Good afternoon. The target is a minor tail protein, and the sequence shown may be a single domain of it.

Target sequence: MMNEFVWKLEVEYPEGPNYAPPNWEPDDEYIDRFGTDQFWWPTVRRCYLSRSAAVNRANLLESYGARVRLFRSQPLTFEERNFQHTYPPLRSLPGGAE

Starting antibody, heavy and light variable domains, each numbered sequentially from its first residue: VH: QVQLQQSGPGLVKPSQTLSLTCAISGDSITSEDVVWNWIRQSPSRGLEWLGRIADNPGWRNDYALSVKSRITINPDTSKNQFSLQLNSVTPEDTAVYYCARGTLSYQFSPSIWGQGTLVTVSS VL: DIQMTQSPSSLSASVGDRVTITCRASQTVYSALAWYQQKPGKAPKLLIYAASTLQSGVPSRFSGSGSGTDFTLTISSLQPEDFATYYCQQTRSGLTFGQGTKVEIK

Predicted structure:
Amino acid sequence: MMNEFVWKLEVEYPEGPNYAPPNWEPDDEYIDRFGTDQFWWPTVRRCYLSRSAAVNRANLLESYGARVRLFRSQPLTFEERNFQHTYPPLRSLPGGAE
Amino acid sequence: QVQLQQSGPGLVKPSQTLSLTCAISGDSITSEDVVWNWIRQSPSRGLEWLGRIADNPGWRNDYALSVKSRITINPDTSKNQFSLQLNSVTPEDTAVYYCARGTLSYQFSPSIWGQGTLVTVSS
Amino acid sequence: DIQMTQSPSSLSASVGDRVTITCRASQTVYSALAWYQQKPGKAPKLLIYAASTLQSGVPSRFSGSGSGTDFTLTISSLQPEDFATYYCQQTRSGLTFGQGTKVEIK
């Protein structure tokens, strides 16, 4: 229960069409992984479950020339929500169905 | 399931602009790690990639050198579509035109294709 | 600017034959190479990406190998549905296709 937070990034990207960081060049691993020698921004998730994952992503983006702001949620709370059950509970069905 | 539906005229006069549209269903044109291609095929030149666009963040484009001076690929995010405009066409631009989707997981290789549109450039 | 050259441009084969098609790039594309199958009147179908990884739903008789500039598509035992035209494509810089290899029934 304790320390249930999510983290998000707000990213300001450099302006200009077809941006790439100054002097950026792909290495062999990049080309094998992405299948291209063109610069591609790393993906930013809607949220992160750990601060370190968010910060590592933020540092990577800033190393490419973006500006990143880090946010933490309030403590998470969960409210039970109903959903349409397709399958009845096996051992609790009236009439002994399993 | 992602599907691409093409539309546009099948006959274009020389010196005019070829215009085609590709409508996307089952995905968003701004989806992460996705590129949107135009590719054409003719008996004389085979399969020929024309260009692609992607929202990564900010629109990126990459056009084949052979058509770079004449091509524009534009997104229309409100309609979830992208278009091809090829200016100053000649009979050598006669081909079946395809739109196609590529994803990072397949090295952006075109993996989902539209149905194809035959465009004839003729007087 | 990377040119892709396929060999042969066509071949005749019988059901059950082992078929090999080669593709050569004018400069290294590392593993950024895909193979497609195309049947008349249809769009190309992705078979293999990253030189050797089979696309989901593609039969295991198809395999790809190579890296850098020389690549091979192999069909270990040709089936009737495999008579088609095959294309390689590099993705490193631009997206250049080979000229195709037509596989015909003998």
């Amino acid at each position: 229960m304790m320390n249930e937070f999510v983290w998000k990034l707000e990213v300001e990207y450099p302006e200009g069409p077809n941006y790439a960081p100054p002097n950026w060049e792909p290495d062999d691993e990049y080309i094998d992984r992405f299948g291209t020698d063109q610069f591609w921004w790393p993906t930013v998730r809607r949220c992160y479950l750990s601060r370190s994952a968010a910060v590592n992503r933020a540092n990577l983006l800033e190393s490419y020339g973006a500006r990143v702001r880090l946010f933490r949620s309030q403590p998470l709370t969960f409210e039970e929500r109903n959903f349409q059950h397709t399958y009845p509970p096996l051992r609790s069905l009236p009439g002994g169905a399993e | 399931q992602v599907q691409l539906q093409q539309s546009g005229p099948g006959l274009v006069k020389p010196s005019q602009t070829l215009s085609l549209t590709c409508a996307i269903s089952g995905d968003s044109i701004t989806s992460e790690d996705v590129v949107w291609n135009w590719i054409r095929q003719s008996p004389s030149r085979g399969l020929e990639w024309l260009g692609r666009i992607a929202d990564n963040p900010g629109w990126r484009n990459d056009y084949a050198l052979s058509v770079k001076s004449r091509i524009t690929i534009n997104p229309d995010t409100s309609k979830n579509q992208f278009s091809l405009q090829l200016n100053s066409v000649t009979p050598e631009d006669t081909a079946v035109y395809y739109c196609a989707r590529g994803t990072l997981s397949y090295q952006f290789s075109p993996s989902i294709w539209g149905q194809g549109t035959l465009v004839t450039v003729s007087s | 600017d990377i040119q892709m050259t396929q060999s042969p441009s066509s071949l005749s084969a019988s059901v059950g034959d082992r078929v090999t098609i080669t593709c050569r790039a004018s400069q290294t594309v590392y593993s950024a190479l895909a193979w497609y199958q195309q049947k008349p009147g249809k769009a190309p179908k992705l078979l293999i990406y990253a030189a050797s990884t089979l696309q989901s739903g593609v039969p295991s008789r198809f395999s790809g190998s190579g890296s850098g500039t020389d690549f091979t598509l192999t069909i270990s035992s040709l089936q009737p549905e495999d008579f088609a035209t095959y294309y390689c494509q590099q993705t490193r810089s631009g997206l250049t296709f080979g000229q195709g290899t037509k596989v015909e029934i003998k």

Every structure in this talk was computed, and every effect was derived by comparing predicted interfaces, so nothing here was measured.

## Light Y30H

Let's talk about Y30H in the light chain. It was predicted to leave binding to the target about the same, so the starting antibody stayed the incumbent.

Position 30 is in CDR-L1. The original tyrosine rested against D28 and I31, two helical residues of the target, and hydrogen-bonded to D28. Histidine kept both neighbors but lost the hydrogen bond. Both side chains are aromatic rings, and that shared character may be why the swap cost so little.

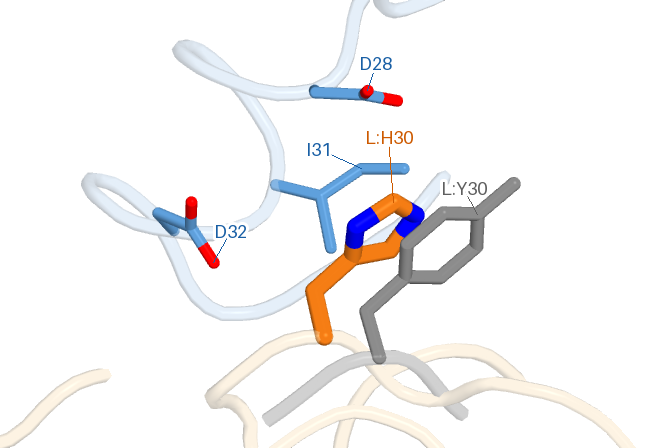
Light Y30H, with the old side chain in gray, the new one in orange and target residues D28, I31 and D32 in blue. Dashes in these pictures mark polar contacts in a single prediction; only those that persist from model to model count as bonds in the text.

## Heavy P57A and F108Y, light S31T and R92H

The binder was changed by four mutations at once: P57A and F108Y in the heavy chain, S31T and R92H in the light. What followed for predicted binding was impairment, and the incumbent stayed.

In CDR-H2, A57 still touched the target's Y13 and W41, as P57 had. In CDR-H3, F108 had sat against W40, while Y108 turned up against F34. In CDR-L1, T31 kept the hydrogen bonds S31 had made to D32, from both backbone and side chain. The largest change was in CDR-L3. R92 had touched I31 and D37, formed a salt bridge with D37, and hydrogen-bonded through its backbone to T36 and to the backbone of D37. H92 kept only I31. Elsewhere, heavy D33 lost its hydrogen bonds to W40 and T43.

Losing the positive charge opposite D37 probably hurt, but the four mutations were never separated.

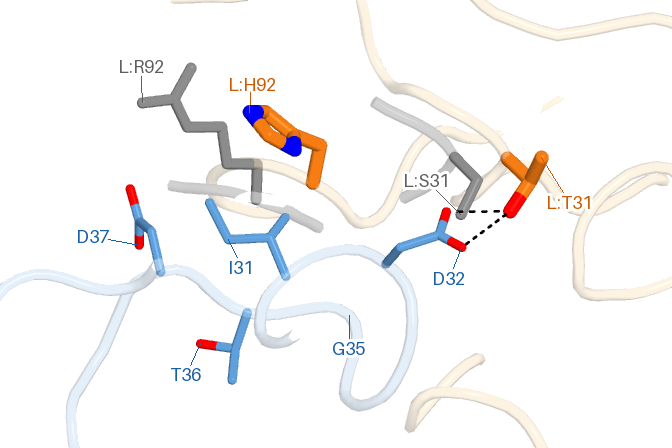
Light R92H and S31T, drawn with target residues I31, D32, G35, T36 and D37.

## Heavy N56S, R60Q and F108L, light Y30R

Summary line: heavy N56S, R60Q and F108L with light Y30R, and predicted binding to the target. Direction: downward. The incumbent was unchanged.

In CDR-H2, N56 had lain against W40 and W41 and hydrogen-bonded to the backbone of W41. S56 kept only that hydrogen bond. R60 had touched N18 and F39 and bonded to the backbone of Y19; Q60 touched W40 instead. In CDR-H3, L108 left W40 for F34. In CDR-L1, R30 gained salt bridges to D28 and D32, which is sensible chemistry for a positive charge beside two acids.

The whole pose also shifted, and hydrogen bonds from heavy D33, N61 and Q107 disappeared. Serine is smaller than asparagine, which may explain the lost tryptophan contacts, but the overall drop belongs to the set.

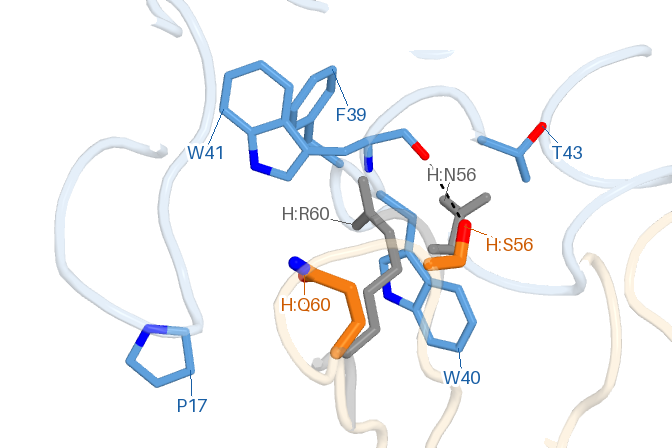
Heavy R60Q and N56S, with the old binder laid onto the new pose, near target residues P17, F39, W40, W41 and T43.

## Heavy N56P

Let's talk about N56P, a single heavy-chain mutation. It was predicted to hurt binding to the target badly, and the incumbent held its place.

Here CDR-H2 position 56 was tested alone. In the incumbent, N56 touched W40 and W41 and hydrogen-bonded to the backbone of W41. For P56 the model gave no placement that could be trusted, so there are no new contacts to compare. Proline has no polar side-chain group to replace the asparagine's hydrogen bond, and it is also rigid. Either property could have contributed.

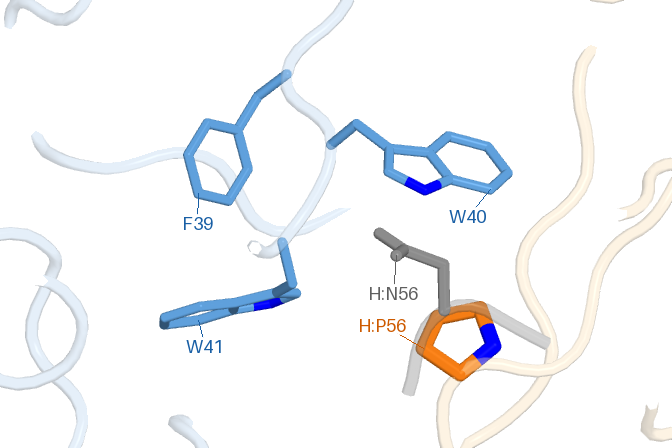
Heavy N56P, laid onto the earlier design's pose, with target residues F39, W40 and W41.

## Heavy R52Y and Q107G, light Y30L and S31T

The binder was changed by R52Y and Q107G in the heavy chain and Y30L and S31T in the light. What followed for predicted binding was enhancement. All four mutations were carried forward in a new incumbent.

The contacts did not simply increase. In CDR-H2, R52 had hydrogen-bonded to Q38, whereas Y52 made only slight contact with Q38 and W40. In CDR-H3, Q107 had bonded to the backbone of D32 and rested on F34 and G35; G107 merely grazed those last two. In CDR-L1, L30 stayed against D28 and I31 without the tyrosine's hydrogen bond, and T31 kept both hydrogen bonds to D32 while adding side-chain contact.

Around them, heavy L104 reached W40 and F108 reached T36, while D33 lost its bond to T43 and light R92 its backbone bond to T36. The added nonpolar contact may have outweighed the lost polar links, but no single mutation can take the credit.

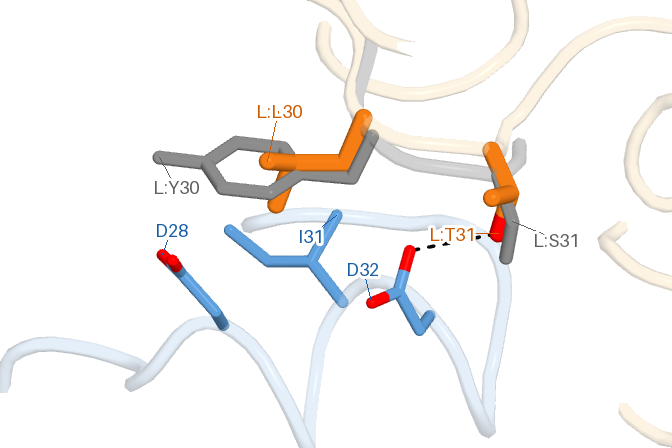
Light Y30L and S31T, beside target residues D28, I31 and D32.

## Light S93M

Summary line: light S93M and predicted binding to the target. Direction: downward. The incumbent stayed as it was.

Position 93 is in CDR-L3, at the edge of the interface. S93 had only a marginal contact with D37, and so did M93. Methionine is larger and nonpolar, a doubtful neighbor for an acid, but the listed contacts did not change and do not explain the loss.

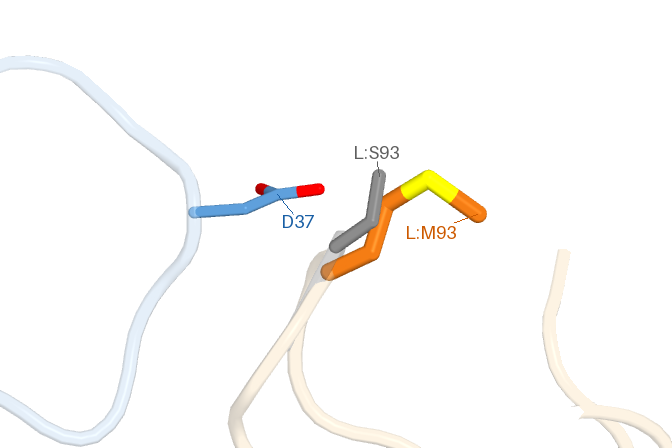
Light S93M, near target residue D37.

## Heavy D33Q

Let's talk about D33Q in the heavy chain. It was predicted to help binding to the target, and Q33 joined the earlier four mutations in a new incumbent.

This was a single change in CDR-H1. By this stage D33 had only slight contact with W40 and T43. Q33 settled firmly against T43. Nearby, N56 gained a hydrogen bond to the backbone of F39 but lost contact with W41, R60 lost contact with F39, and F108 reached G35. Glutamine is longer than aspartate and carries no charge, so it could probably meet T43 without burying a negative charge there.

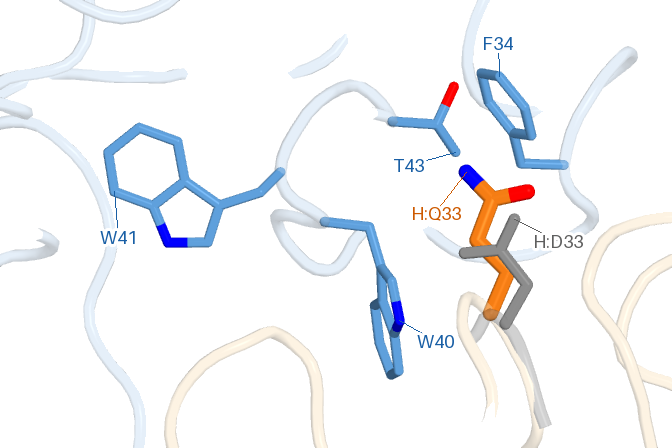
Heavy D33Q, with target residues F34, W40, W41 and T43.

## Heavy G107P and F108Y, light L30F and R92T

The binder was changed by G107P and F108Y in CDR-H3, L30F in CDR-L1 and R92T in CDR-L3. What followed for predicted binding was severe impairment, and the incumbent remained.

G107 had grazed F34 and G35; P107 held no lasting contact. F108 had touched G35, T36 and W40, while Y108 touched F34 and G35, again losing W40. F30 kept the leucine's contacts with D28 and I31. T92 kept I31 and the backbone-to-backbone hydrogen bond with D37, but its side chain no longer lay against that acid. Light T31 also lost its backbone hydrogen bond to D32 and its side-chain contact there.

Threonine is shorter than arginine and uncharged, which probably explains the lost D37 contact. How much each mutation cost is unknown.

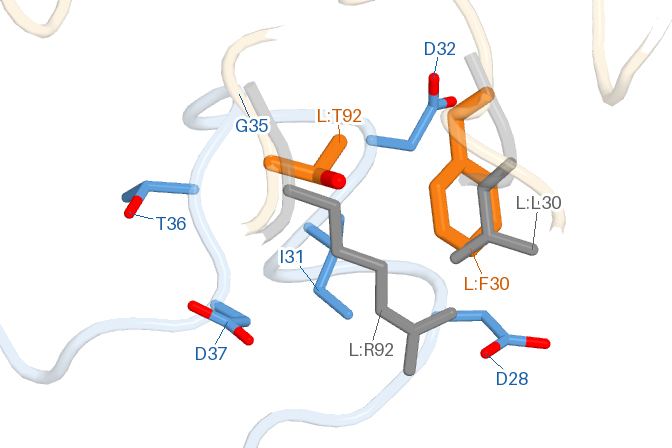
Light R92T and L30F, around target residues D28, I31, D32, G35, T36 and D37.

## Heavy N56D

Summary line: heavy N56D and predicted binding to the target. Direction: downward. The incumbent kept N56.

In the incumbent, N56 in CDR-H2 hydrogen-bonded to the backbones of F39 and W41 and rested on W40. D56 kept W40 and the W41 bond, and even touched the W41 side chain, but lost the link to F39. Aspartate is nearly the same size as asparagine, so its negative charge is the likelier problem.

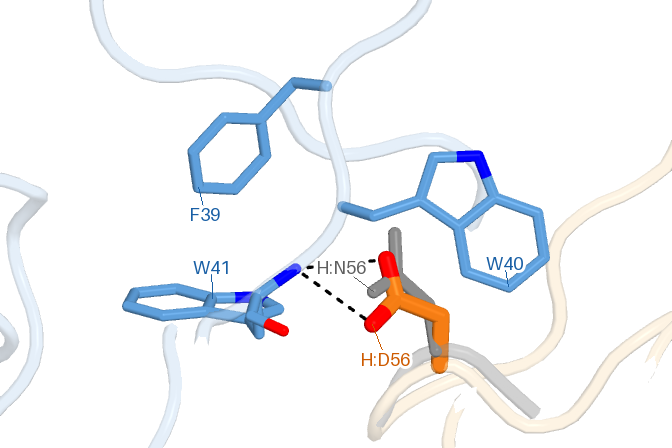
Heavy N56D, near target residues F39, W40 and W41.

## Heavy A54W, N56F and W59Y, light T91Y

Let's talk about A54W, N56F and W59Y in CDR-H2, together with T91Y in CDR-L3. They were predicted to hurt binding to the target badly, and none was kept.

Before the change, A54 sat against W40, N56 bridged the backbones of F39 and W41 while touching W40, W59 shared a backbone-to-backbone hydrogen bond with N18, and light T91 bonded to the backbone of G35. The model could not place any of the four replacements reliably, so their contacts are unknown. Three of them were much bulkier than the originals, and crowding is a reasonable suspicion.

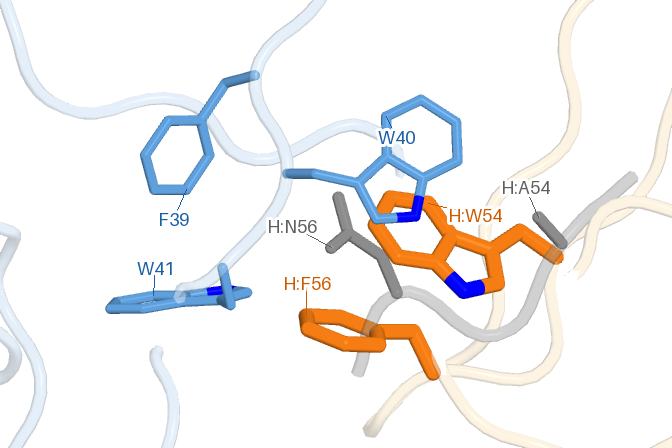
Heavy N56F and A54W, laid onto the earlier design's pose, with target residues F39, W40 and W41.

## Heavy N56T, R60K and F108G, light L30M

The binder was changed by N56T, R60K and F108G in the heavy chain and L30M in the light. What followed for predicted binding was impairment, and the incumbent stood.

T56 kept W40 but lost both backbone-directed hydrogen bonds. R60 had touched N18 and W40 and bonded to the backbones of Y19 and F39; K60 kept only W40. G108 lost the phenylalanine's contacts with G35, T36 and W40. M30 preserved D28 and I31. Light R92 regained a salt bridge with D37 and a backbone bond to T36, yet the set still fell short.

Glycine has no side chain to replace the aromatic ring, a likely part of the cost, though not an isolated one.

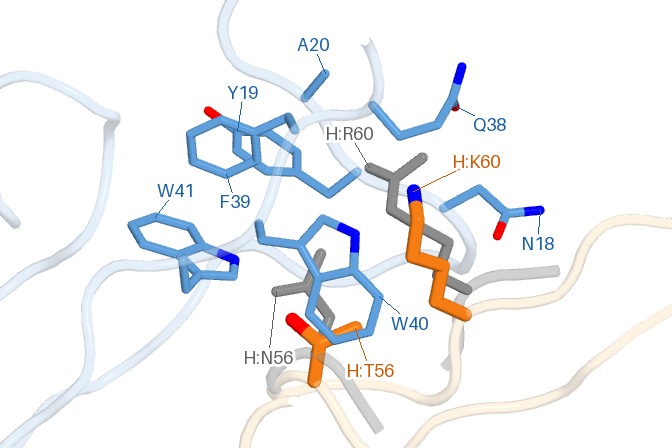
Heavy R60K and N56T, with target residues N18, Y19, A20, Q38, F39, W40 and W41.

## Heavy E32Y, N61D and L104D, light A32G

Summary line: heavy E32Y, N61D and L104D with light A32G, and predicted binding to the target. Direction: steeply downward. The incumbent was untouched.

In CDR-H1, Y32 kept the glutamate's contact with T43 and added hydrogen bonds to the backbones of W41, P42 and T43. In CDR-H2, D61 kept both hydrogen bonds to N18. The losses were in CDR-H3, where L104 had covered F34 and W40 but D104 held neither, and in CDR-L1, where G32 lost the alanine's contact with G35.

A charged aspartate is a poor substitute for leucine against two aromatic residues, so L104D is a plausible culprit, but the mutations were tested only together.

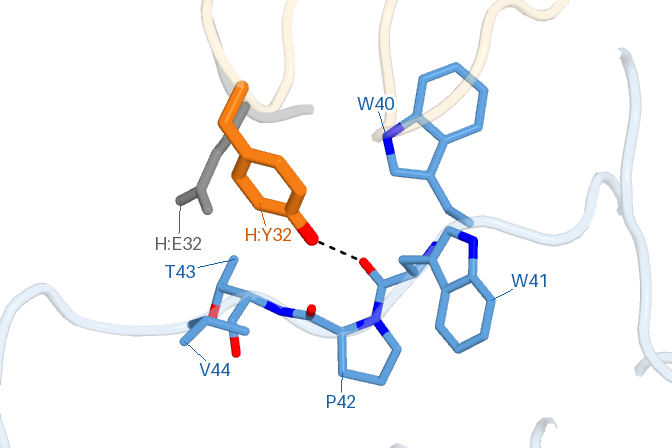
Heavy E32Y, near target residues W40, W41, P42, T43 and V44.

## Heavy Y52R, R60I and L104G, light A32V

Let's talk about Y52R, R60I and L104G in the heavy chain, with A32V in the light. They were predicted to hurt binding to the target, and the incumbent was retained.

Y52 had come to rest on W40 by this point; R52 gave that up and hydrogen-bonded to Q38, as the starting arginine had. I60 kept W40 but lost N18 and the bonds to the backbones of Y19 and F39. G104 lost F34 and W40. V32 kept G35 and added I31.

Isoleucine cannot replace arginine's side-chain hydrogen bonds, which probably mattered, though the result covers all four changes.

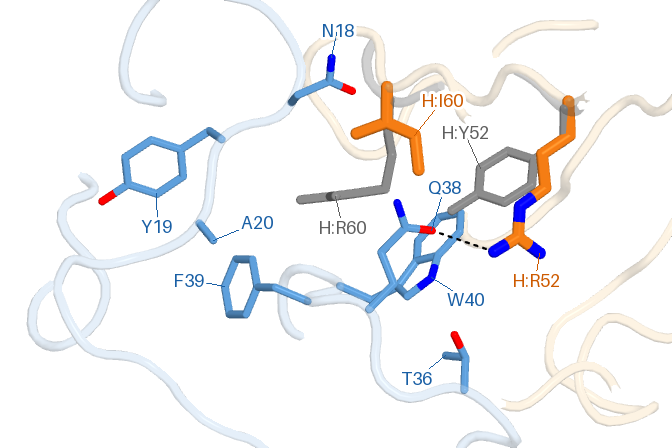
Heavy R60I and Y52R, with target residues N18, Y19, A20, T36, Q38, F39 and W40.

## Heavy R60K

The binder was changed by R60K alone, in CDR-H2. What followed for predicted binding was no clear net effect, and the incumbent kept its arginine.

R60 had touched N18 and W40 and bonded to the backbones of Y19 and F39. K60 gave up N18 and both backbone bonds, stayed on W40, and gained contact and a hydrogen bond with Q38. Lysine keeps the positive charge and a long side chain, which may be why one set of contacts could stand in for the other.

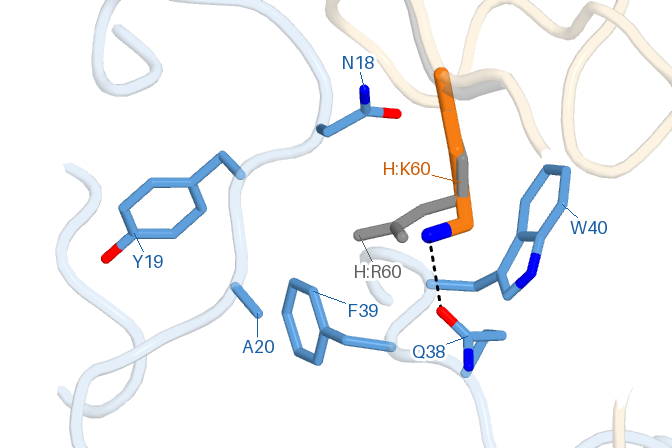
Heavy R60K, near target residues N18, Y19, A20, Q38, F39 and W40.

## Light A32V

Summary line: light A32V and predicted binding to the target. Direction: downward. The incumbent kept A32.

This was a single change in CDR-L1. V32 kept the alanine's contact with G35 and added I31, while neighboring L30 also reached D32. The contacts therefore do not explain the decline. Valine's extra bulk may have strained the fit.

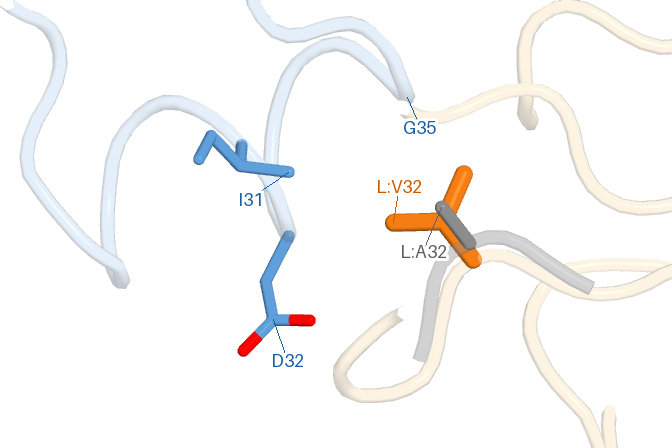
Light A32V, with target residues I31, D32 and G35.

## The final design

The last incumbent was the best design overall: the starting antibody plus heavy R52Y, D33Q and Q107G and light Y30L and S31T. It was predicted to bind better than the start, with moderate confidence in its interface.

Final sequence: VH: QVQLQQSGPGLVKPSQTLSLTCAISGDSITSEQVVWNWIRQSPSRGLEWLGYIADNPGWRNDYALSVKSRITINPDTSKNQFSLQLNSVTPEDTAVYYCARGTLSYGFSPSIWGQGTLVTVSS VL: DIQMTQSPSSLSASVGDRVTITCRASQTVLTALAWYQQKPGKAPKLLIYAASTLQSGVPSRFSGSGSGTDFTLTISSLQPEDFATYYCQQTRSGLTFGQGTKVEIK

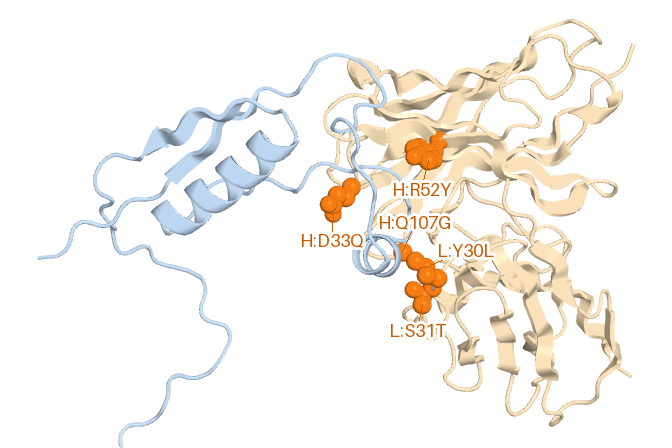
The whole final complex, with the target in pale blue, the binder in pale orange and the side chains that differ from the start as orange spheres.

## What this target wants from a binder

The predictions favor a heavy chain built around the target's W40. Keep N56: proline and aspartate each failed alone, and serine, threonine and phenylalanine appeared only in weaker sets. A small, neutral side chain that can hydrogen-bond to the target's backbone seems to suit this spot.

At heavy 60, favor a long, positive side chain. Arginine and lysine were about equal, while glutamine and isoleucine appeared only in losing groups. At heavy 33, neutral glutamine was favored over aspartate.

Keep L104 and F108 as nonpolar cover for the target's aromatic residues. Every replacement tried there came in a losing set, so the support is suggestive rather than isolated.

In the light chain, keep A32 small but not absent: valine lost alone, and glycine lost in company. Keep R92 near D37, with the same caution about combined changes. Position 30 looks tolerant, since histidine matched tyrosine and leucine belonged to a winning set. S31T appeared in both a losing and a winning set, so its own effect is open, as are those of R52Y and Q107G.

Above all, avoid proline or negative charge at heavy 56, added bulk at light 32, and methionine at light 93.